The starting design is an antibody Fv modelled against a bacterial DUF1653 domain-containing protein. All structures and effects on binding described here come from computational prediction, not from laboratory measurement.

Target sequence: MSDAEPKVIQKGTYRHSKTGNLYEVIGVALHSETSEQLVVYRPLYDTKYELFVRPYDMFTQAVELNGETRPRFEYVVEAGVQ

Starting design: VH: QVQLQQSGPRLVRPSQTLSLTCAISGDSVTNTDAYWSWIRQSPSRGLEWLGRTYYHKKWFNDYAVSVKSRITVNPDTSRNQFTLQLNSVTPEDTALYYCARMNAELLAFDIWGQGTLVTVSS VL: QSALTQPASVSGSPGQSITISCTGTSSEPDLLDDVSWYQQHPDKAPKVLLYEVSERHSGVSSRFSGSKSGNTASLTISGLQAEDQADYHCSSFDGSTDLVFGGGTKLTVL

Binder residues are marked HC (heavy chain) or LC (light chain) and numbered sequentially along each chain, not by an antibody scheme.

The Fv sits over the target stretch from Lys18 to Leu22. LC Asp34 forms a salt bridge with target Lys18, LC Phe93 and HC Leu107 rest against target Thr19, and HC Tyr35 hydrogen-bonds to target Asn21. Nearby, HC Tyr54 and HC Asp62 hold target Arg15, while HC His56 and HC Phe60 cover target Leu22. CDR-H1 and CDR-H3 also reach the target loop from Tyr45 to Thr47.

Can you assess whether LC Asp98 to Asn damages binding to the target? This CDR-L3 aspartate has no consistent contact with it.

Result: It doesn't; predicted binding improves greatly. The asparagine makes no lasting contact either, but LC Ser96 gains a hydrogen bond to the backbone of target Ser17, while HC Tyr35 loses its packing against target Asn21. The benefit seems indirect, perhaps because the loop settles differently without the charge. This variant becomes the parent, the best design so far, on which further replacements are made.

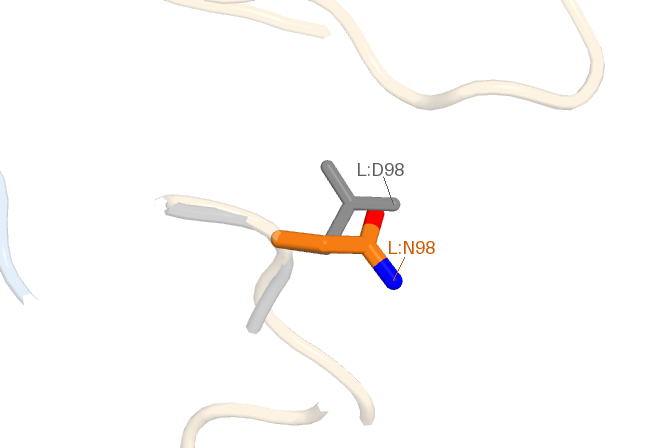
LC Asp98 to Asn, with the old side chain gray and the new one orange; target residues, blue in close-ups, are too distant to appear here. These views use one predicted model apiece and draw its polar contacts as dashes; some don't hold up in repeat predictions, and the text doesn't count them.

How does HC Tyr35 to Pro affect recognition of the target? In the parent, this CDR-H1 tyrosine lies against target Gly20 and hydrogen-bonds to its backbone, and to both the backbone and side chain of target Asn21.

Result: Predicted recognition suffers severely, and the parent is kept. The variant cannot be placed reliably on the target, so its contacts are unknown. Proline cannot supply the tyrosine's hydrogen bonds and may also distort the local backbone.

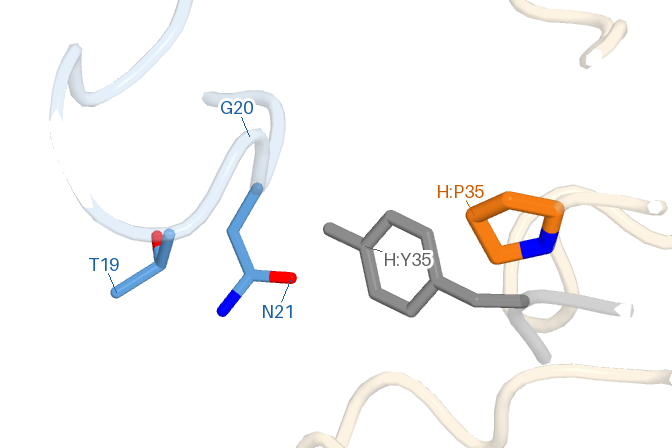
HC Tyr35 to Pro, with target Thr19, Gly20 and Asn21.

Is binding diminished in the HC Tyr35 to Ile variant, where a branched hydrocarbon replaces the same tyrosine beside target Gly20 and Asn21?

Result: Yes, modelled binding is greatly diminished, and the tyrosine stays. Again no trustworthy arrangement of the complex emerges. Hydrophobic bulk alone appears insufficient, which suggests that this position needs reach and a hydrogen-bonding tip.

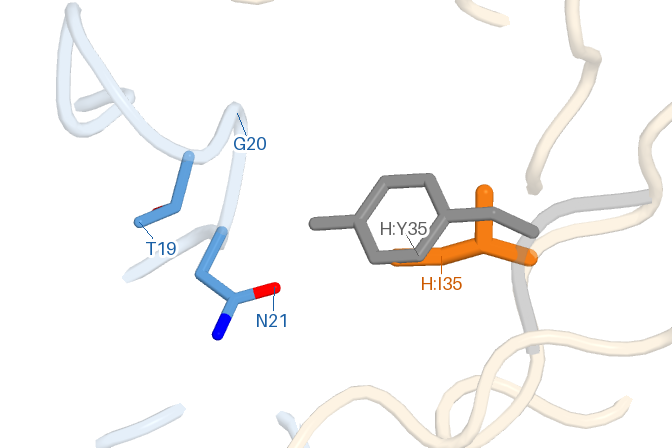
HC Tyr35 to Ile, with target Thr19, Gly20 and Asn21.

Does LC Gly95 to Arg damage binding? This CDR-L3 glycine only grazes target Lys18, Leu65 and Asn66.

Result: It does; predicted binding suffers, so the parent stands. The arginine leans against target Asn66, but the backbone of LC Asp94 loses its hydrogen bond to that residue. Glycine's small size and flexibility may let the loop approach in a way that a large side chain hinders.

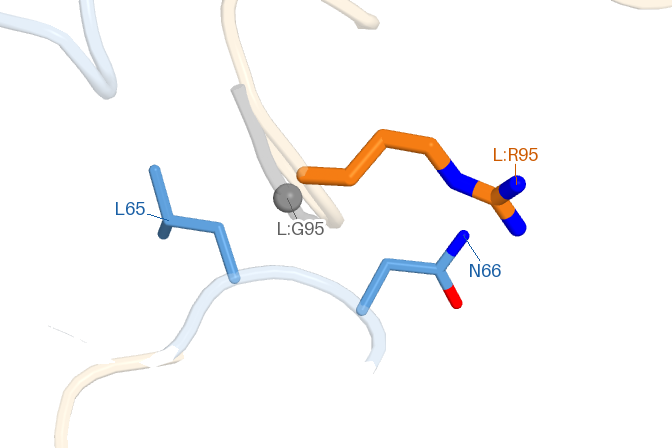
LC Gly95 to Arg, beside target Leu65 and Asn66.

Could you help me understand the effect of HC Leu107 to Thr on recognition? The leucine, in CDR-H3, rests against target Thr19.

Result: Recognition is predicted to suffer badly, and the leucine is retained. The modelled complex is too uncertain to reveal new contacts. Threonine is shorter and branches closer to the backbone, so it may fail to fill the space beside target Thr19 or may alter the loop's shape.

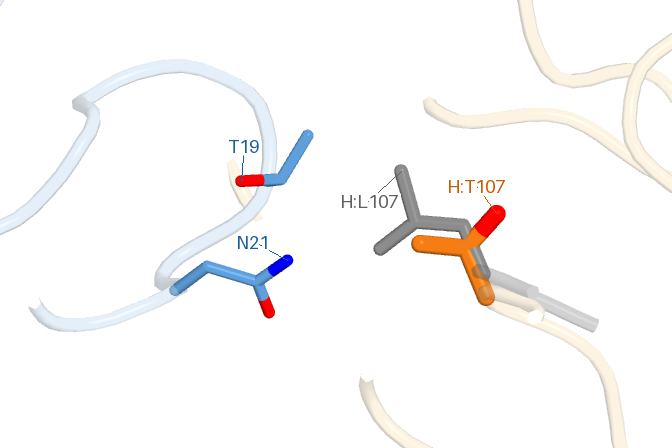
HC Leu107 to Thr, with target Thr19 and Asn21.

Is binding diminished in the LC Asp30 to Trp variant? In the parent, this CDR-L1 residue hydrogen-bonds through its backbone to target Lys18.

Result: Yes, computed binding is diminished, and the replacement is dropped. Tryptophan keeps the backbone bond and adds packing against target Lys18 and Leu65. That extra surface probably does not repay the loss of a negative charge near target Lys18 and Arg72.

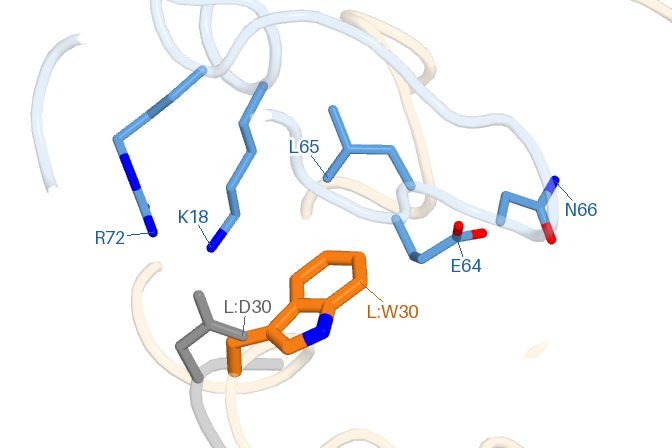
LC Asp30 to Trp, among target Lys18, Glu64, Leu65, Asn66 and Arg72.

Do LC Leu31 to Ile, LC Gly95 to Ser and LC Thr97 to Asp together damage binding? The CDR-L1 leucine skims target Lys18. In CDR-L3, the glycine lightly meets target Lys18, Leu65 and Asn66, and the threonine shares backbone hydrogen bonds with target Ser17 and Lys18.

Result: They do; predicted binding falls sharply, and none is kept. LC Ile31 has no stable contact, LC Ser95 bonds backbone to backbone with target Asn66, and LC Asp97 trades the threonine's bonds for a salt bridge to target Arg70. Target Lys18 switches from LC Asp34 to LC Asp30, and LC Asp94 and LC Ser96 lose their hydrogen bonds to the target. A rearranged CDR-L3 may be the cost, though no single replacement can be blamed.

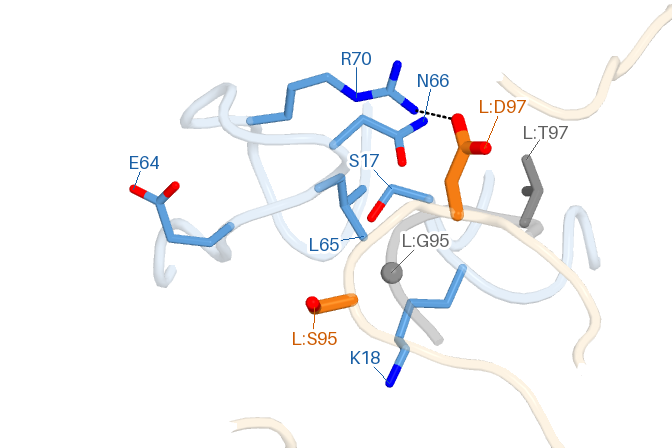
LC Thr97 to Asp and LC Gly95 to Ser, with the old binder overlaid on the new pose, near target Ser17, Lys18, Asn66 and Arg70.

What does HC Asp33 to Ser do to recognition? This CDR-H1 aspartate touches target Tyr45 and Asp46 and hydrogen-bonds to the latter's backbone, bringing two negative charges close together.

Result: Predicted recognition improves, and this variant becomes the parent. Serine preserves the packing and the backbone bond, and adds a hydrogen bond to the side chain of target Asp46. Elsewhere, LC Pro29 meets target Glu64, and LC Ser96 replaces LC Asp94 in bonding to target Asn66. The likely gain is relief of charge repulsion by a residue that remains small and polar.

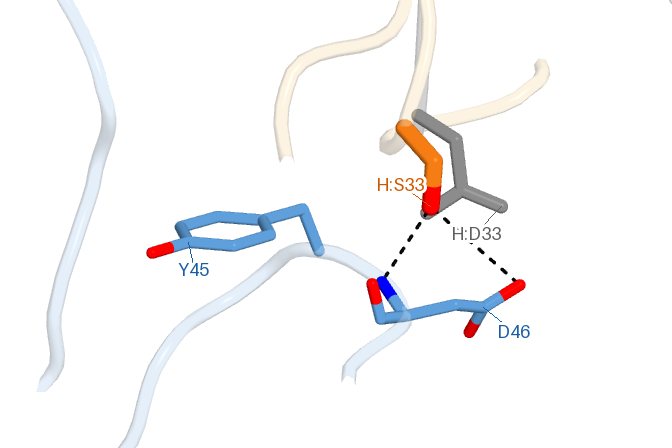
HC Asp33 to Ser, beside target Tyr45 and Asp46.

Is binding diminished in the variant combining HC Tyr35 to Lys, LC Glu28 to Asp and LC Asn98 to Leu? The tyrosine hydrogen-bonds to target Gly20 and Asn21. The CDR-L1 glutamate touches target Leu65 and bonds to the backbone of target Asn66, while the asparagine has no regular target partner.

Result: No; predicted binding is enhanced, and all three pass into the new parent. HC Lys35 lies along target Gly20 and hydrogen-bonds to target Asn21, consistent with a need for length and a polar tip. LC Asp28 forms a salt bridge with target Lys18, and LC Leu98 presses against that same lysine, which loses its links to LC Asp34 and the LC Asp30 backbone. CDR-H2 gains contacts with target Arg15, Lys18 and Gly20. Enclosing target Lys18 with both charge and hydrocarbon may help, but the three contributions cannot be separated.

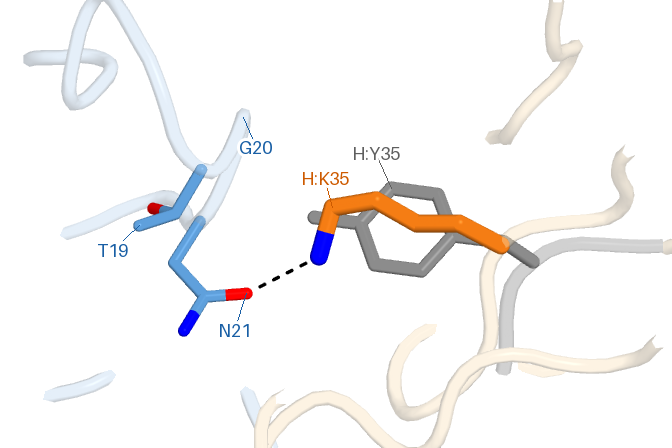
HC Tyr35 to Lys, with target Thr19, Gly20 and Asn21.

Can you assess whether HC Lys35 to Ser, LC Phe93 to Gln and LC Gly95 to Lys jointly damage binding? The parent's lysine contacts target Gly20 and Asn21, its CDR-L3 phenylalanine covers target Lys18 and Thr19, and its glycine now shares a backbone hydrogen bond with target Asn66.

Result: They do; modelled binding suffers heavily, leaving the parent unchanged. Both new LC residues preserve their predecessors' contacts, but HC Ser35 no longer engages the target, and target Lys18 loses contacts with LC Asp30 and LC Leu98. Serine is plausibly too short, although the other replacements may share responsibility.

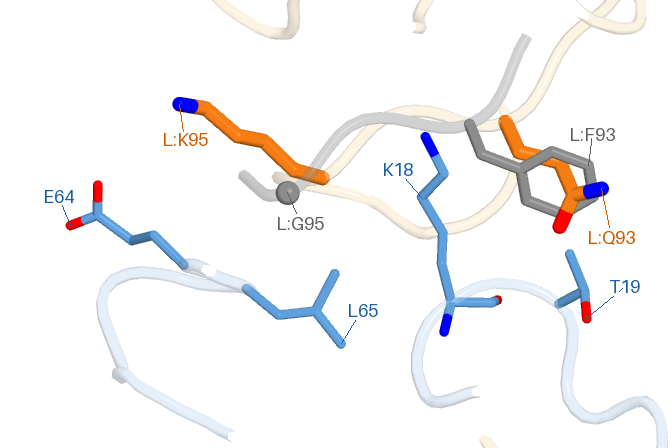
LC Gly95 to Lys and LC Phe93 to Gln, with target Lys18, Thr19, Glu64 and Leu65.

How does LC Asp30 to Glu affect recognition? The aspartate now forms salt bridges with target Lys18 and Arg72.

Result: Predicted recognition looks essentially the same, and the parent keeps its aspartate. Glutamate makes both salt bridges. Taken with the tryptophan variant, this suggests that charge matters more here than exact length.

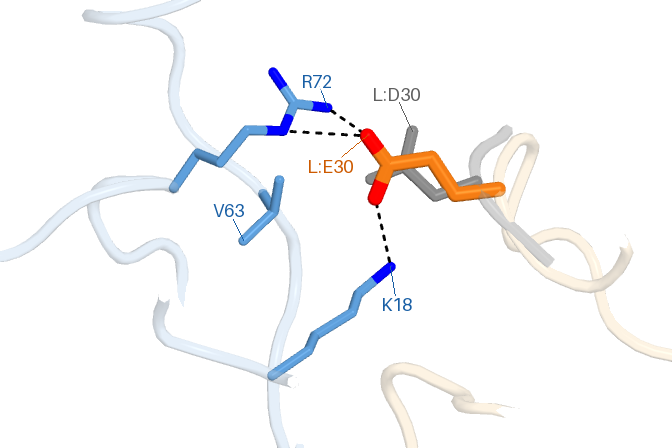
LC Asp30 to Glu, with target Lys18, Val63 and Arg72.

Is binding diminished in the HC Phe60 to Ala variant? This CDR-H2 ring lies against target Arg15 and Leu22.

Result: Yes, it is predicted to be diminished, so the phenylalanine remains. Alanine holds neither contact, and the salt bridge from framework residue HC Asp62 to target Arg15 also disappears. The ring probably both covers the target's leucine and steadies its arginine for charge pairing.

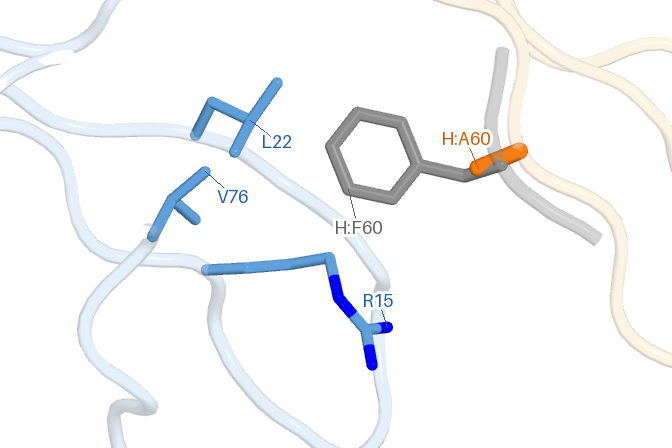
HC Phe60 to Ala, with target Arg15, Leu22 and Val76.

Does HC Ser33 to Tyr damage binding? The serine nestles against target Tyr45 and Asp46 and hydrogen-bonds to the latter's backbone.

Result: It does; computed binding suffers, and serine is kept. Tyrosine touches both residues but loses the backbone bond, and new hydrogen bonds from HC Tyr54 to target Gly20 and HC Lys57 to target Thr13 do not compensate. Its hydroxyl probably sits too far out to do the serine's job.

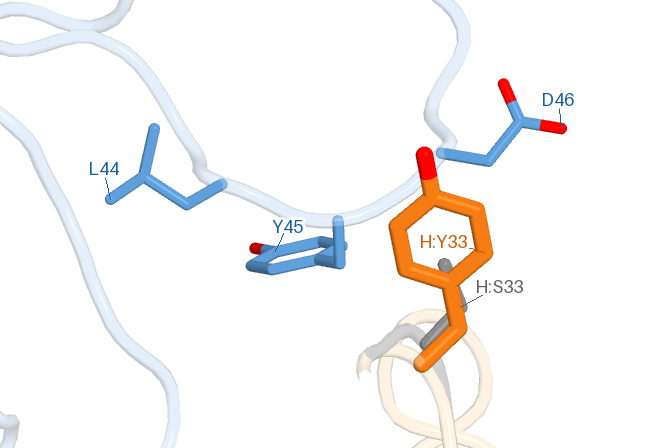
HC Ser33 to Tyr, beside target Leu44, Tyr45 and Asp46.

Could you explain the effect of LC Asp28 to Ile on recognition? The aspartate forms a salt bridge with target Lys18.

Result: Modelled recognition suffers greatly, and the parent stands. Isoleucine finds no lasting partner on the target, and LC Asp30 also loses its salt bridges to target Lys18 and Arg72. The acid at LC position 28 may therefore help position CDR-L1 as well as supply charge.

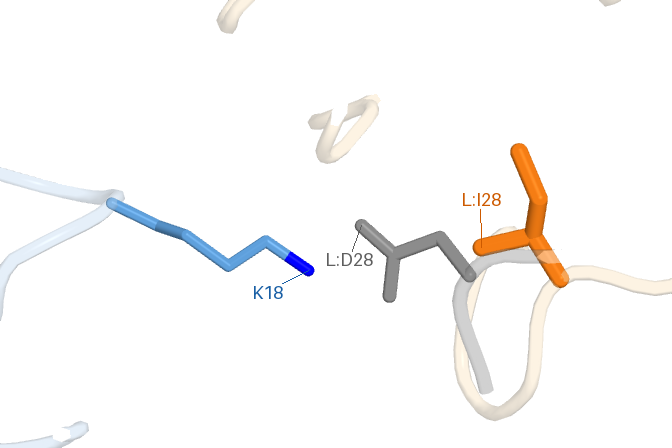
LC Asp28 to Ile, with target Lys18.

Is binding diminished in the HC Tyr54 to Glu variant? This CDR-H2 tyrosine hydrogen-bonds to target Arg15 and rests on target Gly20.

Result: Yes, predicted binding is sharply diminished, and the tyrosine stays. Glutamate forms a salt bridge with target Arg15, but neither it nor HC Lys35 covers target Gly20. Salt bridges from HC Lys57 to target Glu78 and LC Asp30 to target Lys18 also vanish. A flat ring over the glycine seems worth more than another charge pair.

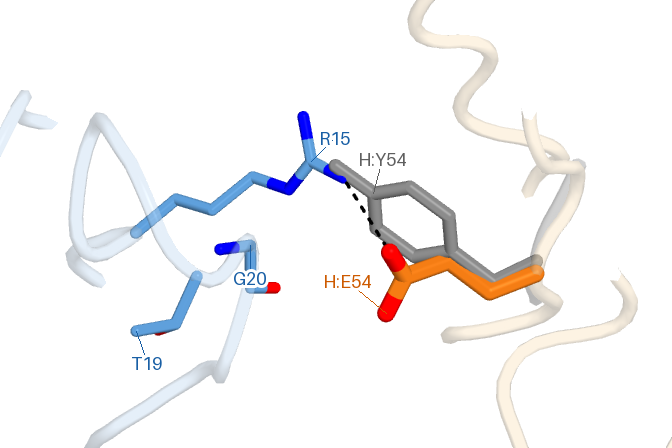
HC Tyr54 to Glu, with target Arg15, Thr19 and Gly20.

Do HC Leu107 to Asn, LC Asp30 to Glu and LC Phe93 to Leu together damage binding? The parent's leucine touches target Thr19, its aspartate pairs with target Lys18 and Arg72, and its phenylalanine covers target Lys18 and Thr19.

Result: They do; predicted binding suffers, and none is adopted. All those contacts persist, and HC Lys35 adds packing against target Asn21, so the contacts do not explain the decline. Since LC Asp30 to Glu alone changes little, a poorer fit at one or both of the other positions is plausible.

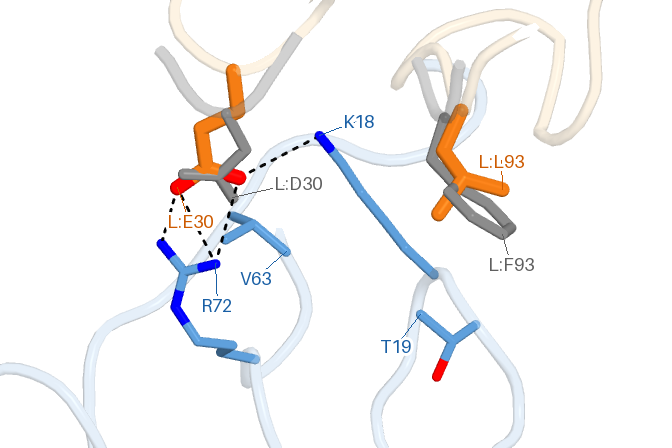
LC Asp30 to Glu and LC Phe93 to Leu, with target Lys18, Thr19, Val63 and Arg72.

The best design overall is the last parent: VH: QVQLQQSGPRLVRPSQTLSLTCAISGDSVTNTSAKWSWIRQSPSRGLEWLGRTYYHKKWFNDYAVSVKSRITVNPDTSRNQFTLQLNSVTPEDTALYYCARMNAELLAFDIWGQGTLVTVSS VL: QSALTQPASVSGSPGQSITISCTGTSSDPDLLDDVSWYQQHPDKAPKVLLYEVSERHSGVSSRFSGSKSGNTASLTISGLQAEDQADYHCSSFDGSTLLVFGGGTKLTVL

It differs from the start by HC Asp33 to Ser, HC Tyr35 to Lys, LC Glu28 to Asp and LC Asp98 to Leu. Its predicted binding is far better, and its interface is modelled with confidence.

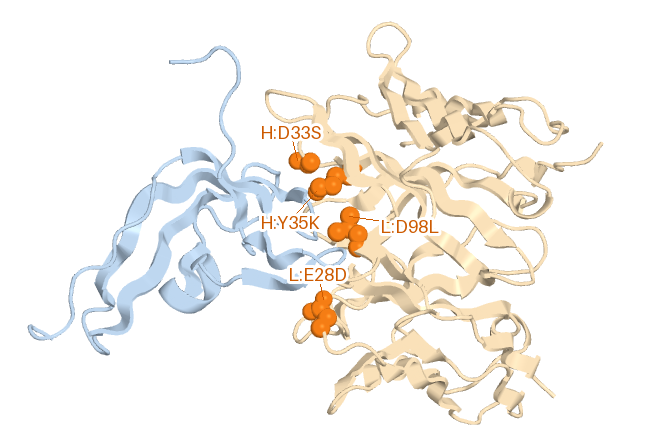
The whole final complex, with the target pale blue, the binder pale orange and side chains that differ from the start as orange spheres.

What does this target want from a binder? The predictions favor acids at LC positions 28 and 30 facing target Lys18, with either Asp or Glu at 30 also reaching target Arg72. Hydrophobic LC Phe93, LC Leu98 and HC Leu107 surround target Lys18 and Thr19, though the first two are never varied alone. HC position 35 is best served by a long hydrogen-bond donor, Lys or Tyr, that reaches target Asn21. Aromatic rings at HC positions 54 and 60 suit the patch around target Arg15, Gly20 and Leu22, and a small, neutral, polar residue at HC position 33 suits target Asp46.

The predictions disfavor aspartate at HC position 33 or LC position 98, bulk at HC position 33 or LC position 95, short or nonpolar residues at HC position 35, and threonine at HC position 107. They also argue against giving up the CDR-L1 acids or the CDR-H2 rings, even when the replacement brings a new contact of its own.